User: The target is pyrroloquinoline quinone biosynthesis protein PqqD from Cyanophyceae.

Target sequence: MFIKIYSDTCPYLAPGVRLFWDEVRQQSFLLFPEGTLVLNKTALAILELCNCERHTVSENYTVSEIIAALTMKYPSSNLDADVNLFLSQLAARGLIRFESNKSKAK

Starting minibinder: QRELTFETFQEIADKYGIPVMMIGADGSEKPAKGDVSREFAYAMFEHIRENSSAERADRMMAEVEEYWNQ

The two are predicted to dock like this:
């Protein structure tokens, strides 16, 4: 299944999907209505940037900004392919949606 | 009191149709490993109760608590 990811769109957690972090055991989970996924370190790092509760909005992360931010933290990694594949697979499961970046198209 | 591993938790969860899987950045799904904390279990049950089925969540929670008390 192919879901095309546009680098200038903003991924966010779908309704009914929540991150849960157990700091004592250093484990993270994605909770959704039908079940749970246990996240590894890289998956959590991606999803933390997607869980921006749109605050002042001008700081929403696009897919390209997520890749750039993670690449700065992990410069020896090729994160472009990983981020795109991961987000595509979660979107195929209905766990991630993308905000249309229509504003500021100028 | 017994420790609850993710393996046992998944076996119980399968009875109630509640998937618990590990996912990596490559999208692979694998059985989770380690011990299940009470904090995680209760958060999961509350989430499923609110968003899916209170009956399934409560029945699974009762079985998990029985397991812990053996």
């Amino acid at each position: 299944m192919f879901i095309k990811i546009y680098s200038d769109t903003c991924p966010y957690l779908a309704p009914g999907v929540r991150l849960f972090w157990d700091e004592v055991r250093q484990q993270s989970f994605l909770l959704f209505p039908e079940g749970t996924l246990v996240l590894n370190k890289t998956a959590l790092a991606i999803l933390e940037l997607c869980n921006c509760e749109r605050h002042t909005v001008s700081e929403n992360y696009t897919v390209s900004e997520i890749i750039a931010a993670l690449t700065m933290k992990y410069p020896s990694s090729n994160l472009d392919a990983d981020v795109n594949l991961f987000l595509s697979q979660l979107a195929a499961r209905g766990l991630i949606r993308f905000e249309s970046n229509k504003s500021k198209a100028k | 009191q017994r420790e609850l591993t993710f393996e046992t938790f998944q076996e119980i969860a399968d009875k109630y149709g509640i998937p618990v899987m590990m996912i990596g950045a490559d999208g692979s799904e694998k059985p989770a490993k380690g011990d299940v904390s009470r904090e995680f279990a209760y958060a999961m049950f509350e989430h499923i109760r609110e968003n899916s089925s209170a009956e399934r969540a409560d029945r699974m929670m009762a079985e998990v608590e029985e397991y812990w008390n053996q």

Reply: The structures and binding effects are all predicted rather than measured, so they may be mistaken.

User: What do F40L and H47N do together in the binder's second helix?

Reply: Computed binding stays about level, so the parent sequence is kept. Leu40 holds Phe40's contacts with the target's Phe20 and Phe29 but loses Thr36. His47 hydrogen-bonds to the backbone of target Gly16 and rests against Arg18, Leu31 and Phe32, whereas Asn47 bonds to Arg18 and the Phe32 backbone. Binder Ser52 also loses its bond to target Pro33. The new bonds may offset these losses.

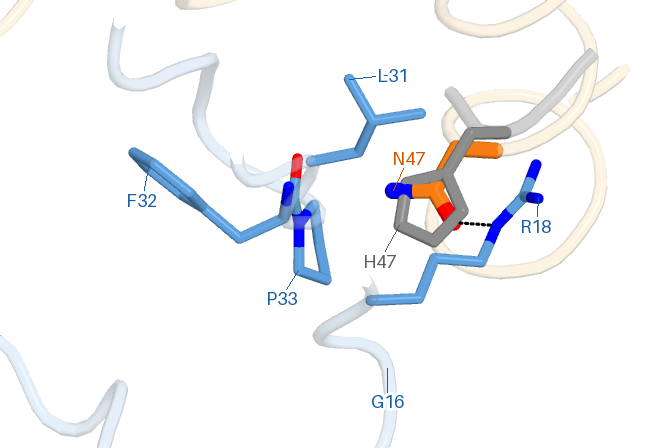
H47N near target Gly16, Arg18 and Phe32, with the old side chain gray, the new one orange and target residues blue. These views use one predicted model apiece and draw its polar contacts as dashes; some don't hold up in repeat predictions, and the text doesn't count them.

User: What about F6T in the first helix?

Reply: Computed binding goes down, and the swap is dropped. Phe6 lies against the target's Phe29, while the Thr6 variant cannot be placed reliably. A small, polar threonine probably cannot replace the contact between two aromatic rings.

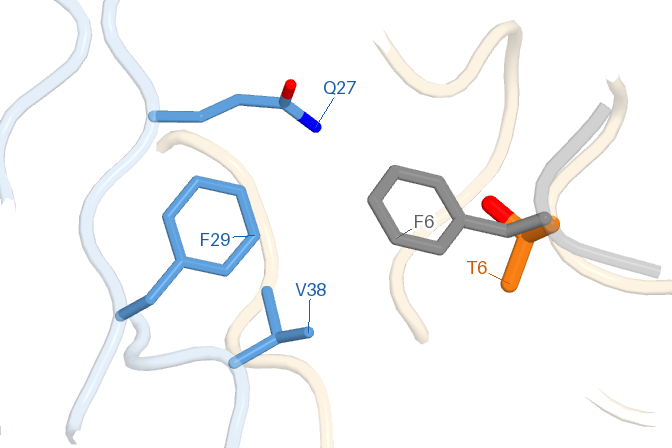
F6T overlaid on the parent's pose, near target Gln27, Phe29 and Val38.

User: And I23Y in the first strand, with F40Y?

Reply: This step lowers computed binding and is not kept. Ile23 touches target Leu37 and pairs its backbone with Val38, while Phe40 sits among target Phe20, Phe29 and Thr36. With both tyrosines, the arrangement becomes uncertain. Extra bulk or a hydroxyl could disturb either largely nonpolar site.

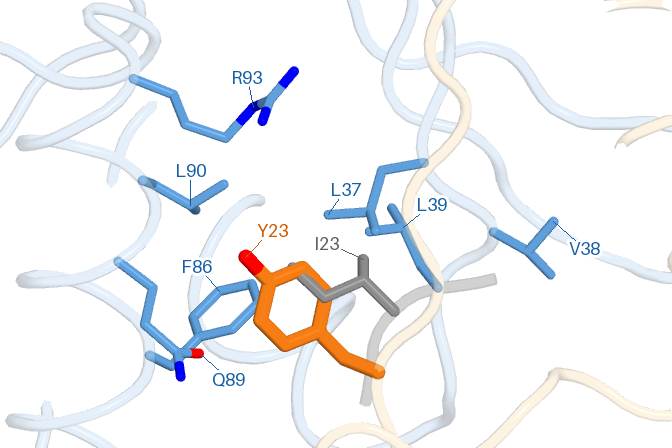
I23Y beside target Leu37, Val38 and Phe86.

User: How does the loop swap A32T fare?

Reply: Computed binding falls, so Ala32 stays. Its methyl group meets the target's Val38, and no dependable complex emerges with threonine. The spot may be too tight for a branched side chain.

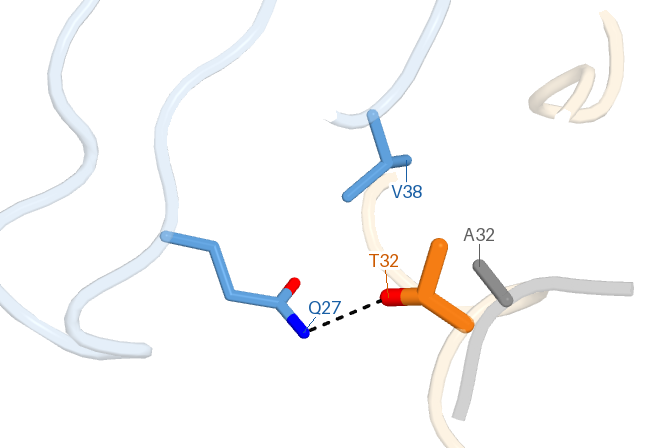
A32T with target Gln27 and Val38.

User: What happens with M22V in the first strand?

Reply: It brings computed binding down and is discarded. Met22 lies against target Val38 and Asn40, but the valine variant's contacts are unclear. Valine generally suits strands, so the loss may reflect its shorter reach.

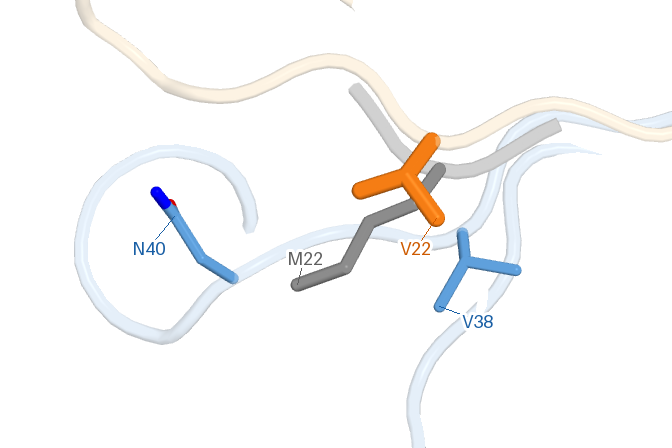
M22V next to target Val38 and Asn40.

User: What if S37R in a loop is paired with M44F in the second helix?

Reply: Computed binding drops, and the parent sequence stands. Ser37 hydrogen-bonds to target Asp22 and touches Arg25, while Met44 contacts target Thr36. The variant has no well-defined placement. Arg37 might be repelled by that nearby arginine, or Phe44 might crowd its site, but this step cannot separate the two.

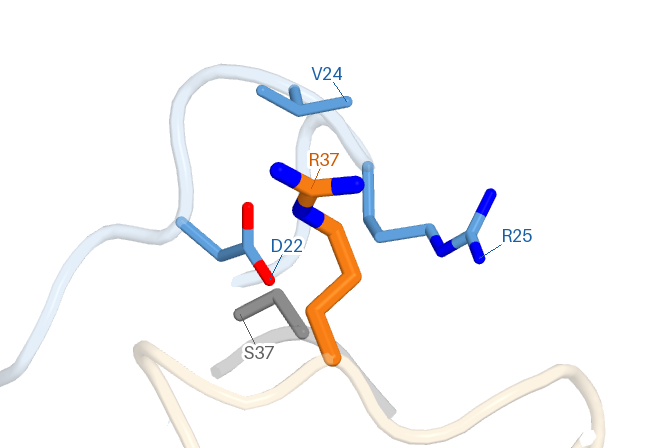
S37R near target Asp22, Val24 and Arg25.

User: What does N51F do at the end of that helix?

Reply: Computed binding is essentially unchanged, so Asn51 remains. Asparagine touches the target's Pro33, and phenylalanine touches both Pro33 and Gly16. The wider contact brings no clear predicted benefit.

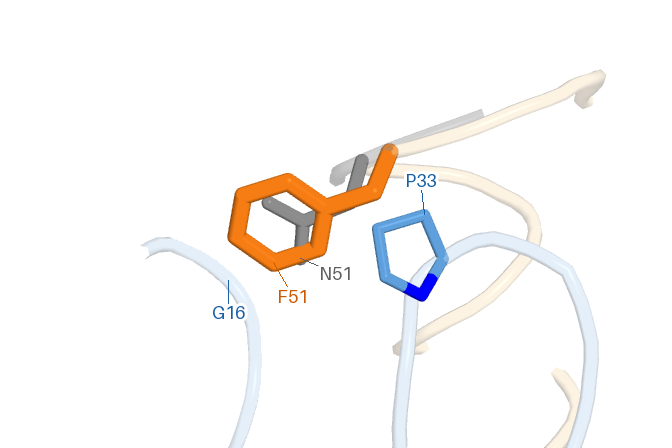
N51F beside target Gly16 and Pro33.

User: How about the loop swap A25I together with F40V?

Reply: The pair sends computed binding down, and neither is retained. In the parent sequence, Ala25 meets target Thr42 and Phe40 reaches target Phe20 and Phe29. Where their replacements sit is uncertain. Isoleucine could be too bulky for the loop, or valine too short for the aromatic patch.

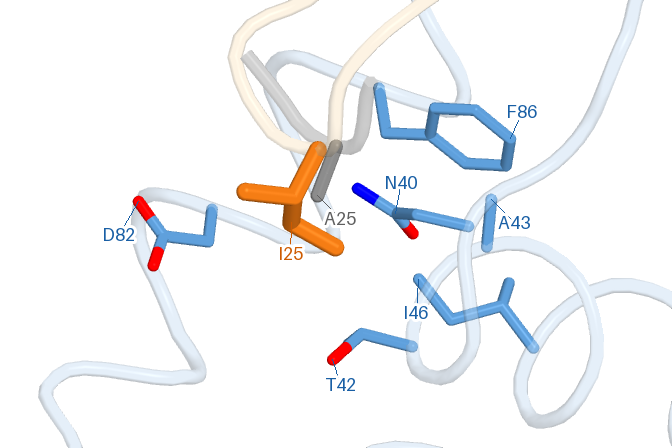
A25I among target Asn40, Thr42 and Ala43.

User: And F40V with I23L?

Reply: Computed binding again goes down, leaving the parent sequence in place. The prediction cannot settle whether Leu23 keeps isoleucine's contacts with target Leu37 and Val38. Valine, a poor helix former, appears at position 40 in both this step and the previous one, but it is not tested alone and cannot take sole blame.

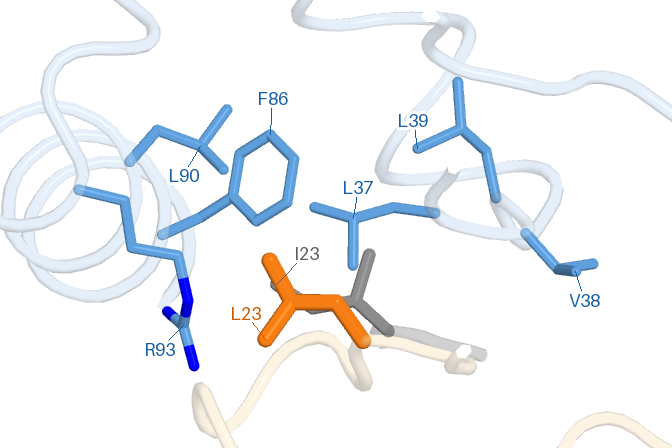
I23L near target Leu37, Phe86 and Leu90.

User: What does I23V do by itself?

Reply: It reduces computed binding, so Ile23 is kept. Valine is only one carbon smaller, yet the binder no longer docks convincingly. Isoleucine's full side chain probably helps fill the space beside target Leu37 and steady the backbone pairing with Val38.

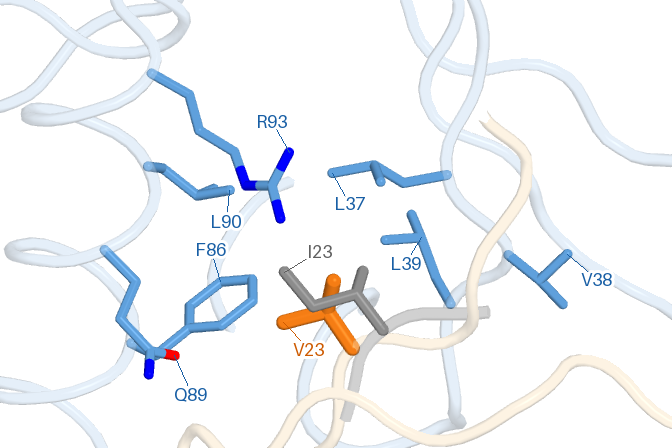
I23V with target Leu37, Val38 and Phe86.

User: What comes of combining M22L and I23T?

Reply: Computed binding declines, and both swaps are set aside. Met22 and Ile23 together cover target Leu37, Val38 and Asn40, while the variant gives no trustworthy contacts. Threonine shrinks position 23 as valine does and adds polarity, which could explain the result, though Leu22 may contribute.

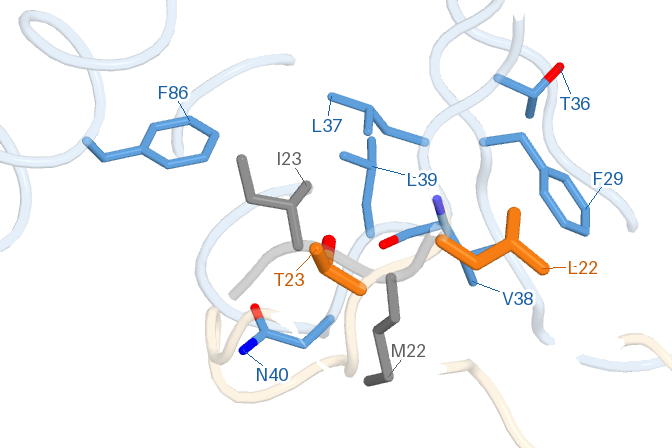
M22L and I23T overlaid on the parent's pose, near target Leu37, Val38 and Asn40.

User: What about E39Q and I48E in the second helix?

Reply: Computed binding goes down, so neither carries forward. Glu39 sits near the target's like-charged Asp22, and Ile48 grazes target Pro33. The variant's position is unresolved. Glutamine should ease the repulsion, but a new charge replacing nonpolar Ile48 may cost more; their separate effects are unknown.

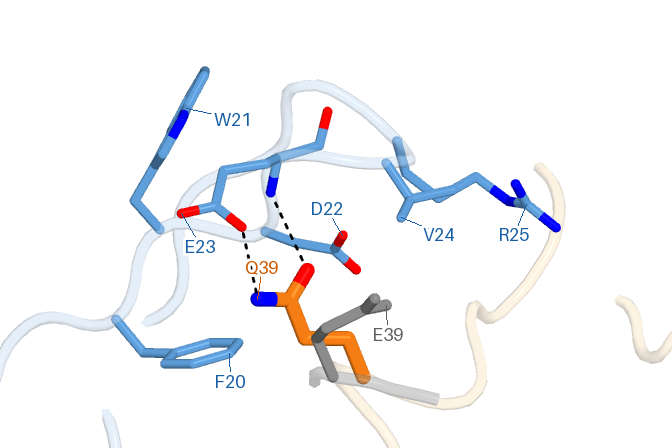
E39Q near target Phe20, Asp22 and Glu23.

User: How does F6I compare with the parent sequence?

Reply: Its computed binding is lower, and Phe6 stays. As with threonine, the contact with target Phe29 gives way to an uncertain fit. Since isoleucine is nonpolar, this suggests that the ring's size or shape matters beyond hydrophobicity.

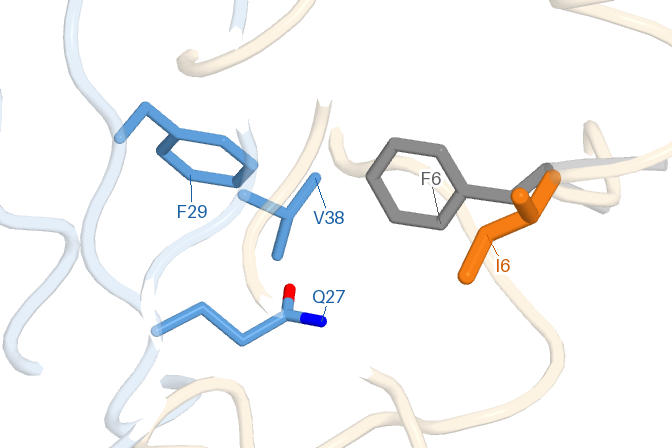
F6I overlaid on the parent's pose, beside target Phe29 and Val38.

User: What do the loop swaps D26N and D35Y do?

Reply: Computed binding goes up sharply, and this becomes the parent sequence. Asp26 only brushes target Leu85, and Asn26 brushes Asp82 as well. Tyr35, like Asp35, makes slight contact with target Arg25 and Gln27. Elsewhere, binder Pro19 gains contact with target Phe32. These small changes do not explain so large a gain. Removing negative charge near target Asp82 may help, but neither swap can be credited alone.

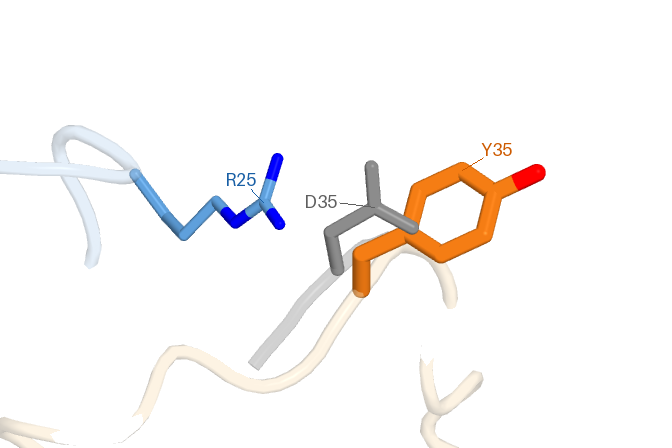
D35Y beside target Arg25.

User: What about I48V in the second helix with S52E just beyond it?

Reply: Computed binding falls steeply, and the pair is dropped. Ile48 skims the target from Phe32 to Gly35, while Ser52 nestles against target Pro33 and hydrogen-bonds to its backbone. The variant cannot be positioned with confidence. Glutamate's side chain cannot donate that bond and might be repelled by target Glu34, though Val48 could also matter.

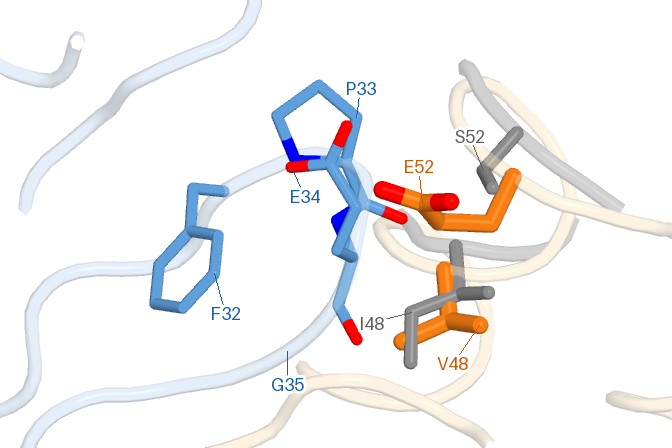
I48V and S52E overlaid on the parent's pose, near target Phe32, Pro33 and Glu34.

User: How does A25G fare?

Reply: Computed binding rises, and the swap joins the parent sequence. Ala25's contact with target Thr42 is replaced by a hydrogen bond from the Gly25 backbone to target Asn40. Glycine's flexibility probably lets the loop turn to make it.

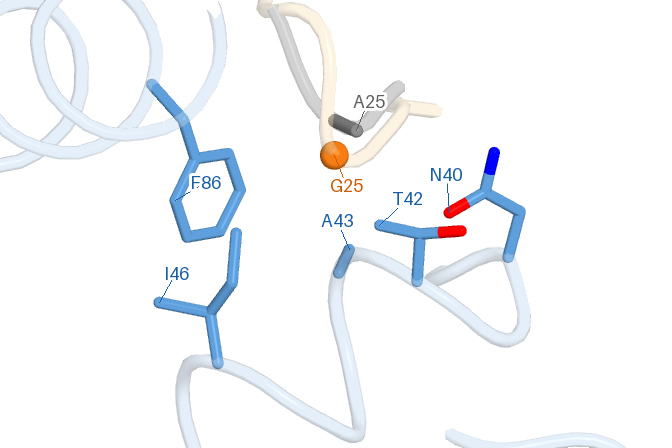
A25G near target Asn40, Thr42 and Ala43.

User: And P19L with G24S, both in the first strand?

Reply: This step raises computed binding, and both swaps carry forward. Leu19 keeps proline's contact with target Phe32 and backbone bond to Thr36, loses the packing against Glu34 and Gly35, and adds a backbone bond to Glu34. Gly24 only grazes target Asn40, Ala43 and Phe86, whereas Ser24 hydrogen-bonds to Asn40. Binder Ile23 also gains a backbone bond to that asparagine. Leucine supplies the backbone NH that proline lacks, and longer strand pairing plausibly explains the joint gain.

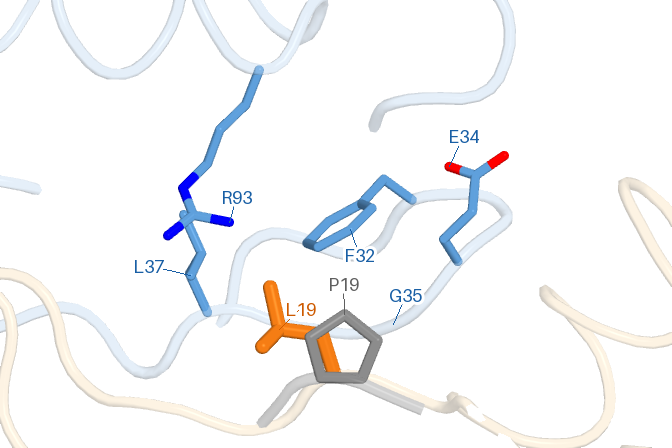
P19L beside target Phe32, Glu34 and Gly35.

User: What does F40M do?

Reply: Computed binding holds roughly steady, so Phe40 stays. Met40 keeps the contacts with target Phe20, Asp22 and Phe29 but loses Thr36, while binder Ile23 gains contact with target Leu90. Together with the earlier leucine variant, this suggests that position 40 can do without a ring.

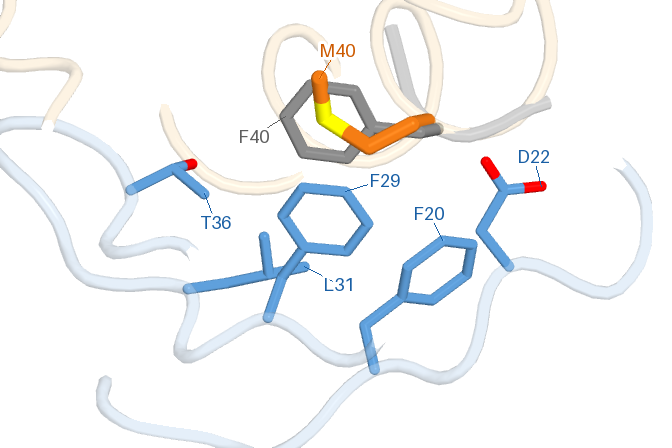
F40M among target Phe20, Asp22, Phe29 and Thr36.

User: Which design is best overall?

Reply: The one carrying P19L, G24S, A25G, D26N and D35Y. Its computed binding is far above the start's, and its interface is predicted with confidence.

Final sequence: QRELTFETFQEIADKYGILVMMISGNGSEKPAKGYVSREFAYAMFEHIRENSSAERADRMMAEVEEYWNQ

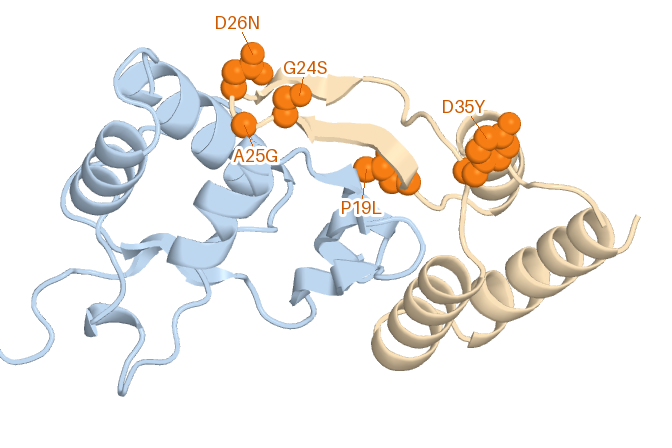
The final complex, with the target pale blue, the binder pale orange and side chains that differ from the start as orange spheres.

User: What does this target want from a binder?

Reply: The predictions favor a binder strand, residues 19 to 24, that pairs with the target backbone from Glu34 to Asn40. It carries long nonpolar Met22 and Ile23 against target Val38, Leu37 and Phe86, flanked by Leu19 and hydrogen-bonding Ser24 and followed by flexible Gly25. Uncharged Asn26 and Tyr35 are favored as a pair over two aspartates.

They also favor aromatic Phe6 against target Phe29, and a sizeable nonpolar residue at binder position 40 against target Phe20 and Phe29. Around these, binder Ser37 and Ser52 supply hydrogen bonds, and Glu3 and Glu29 form salt bridges with target Arg25 and Arg93, although those glutamates are never varied.

The predictions argue against removing the binder's ring at position 6, shortening 22 or 23, or enlarging Ala32. On the weaker evidence of paired swaps, they also discourage valine or tyrosine at 40, bulk at 25, and new charges at 37, 48 or 52.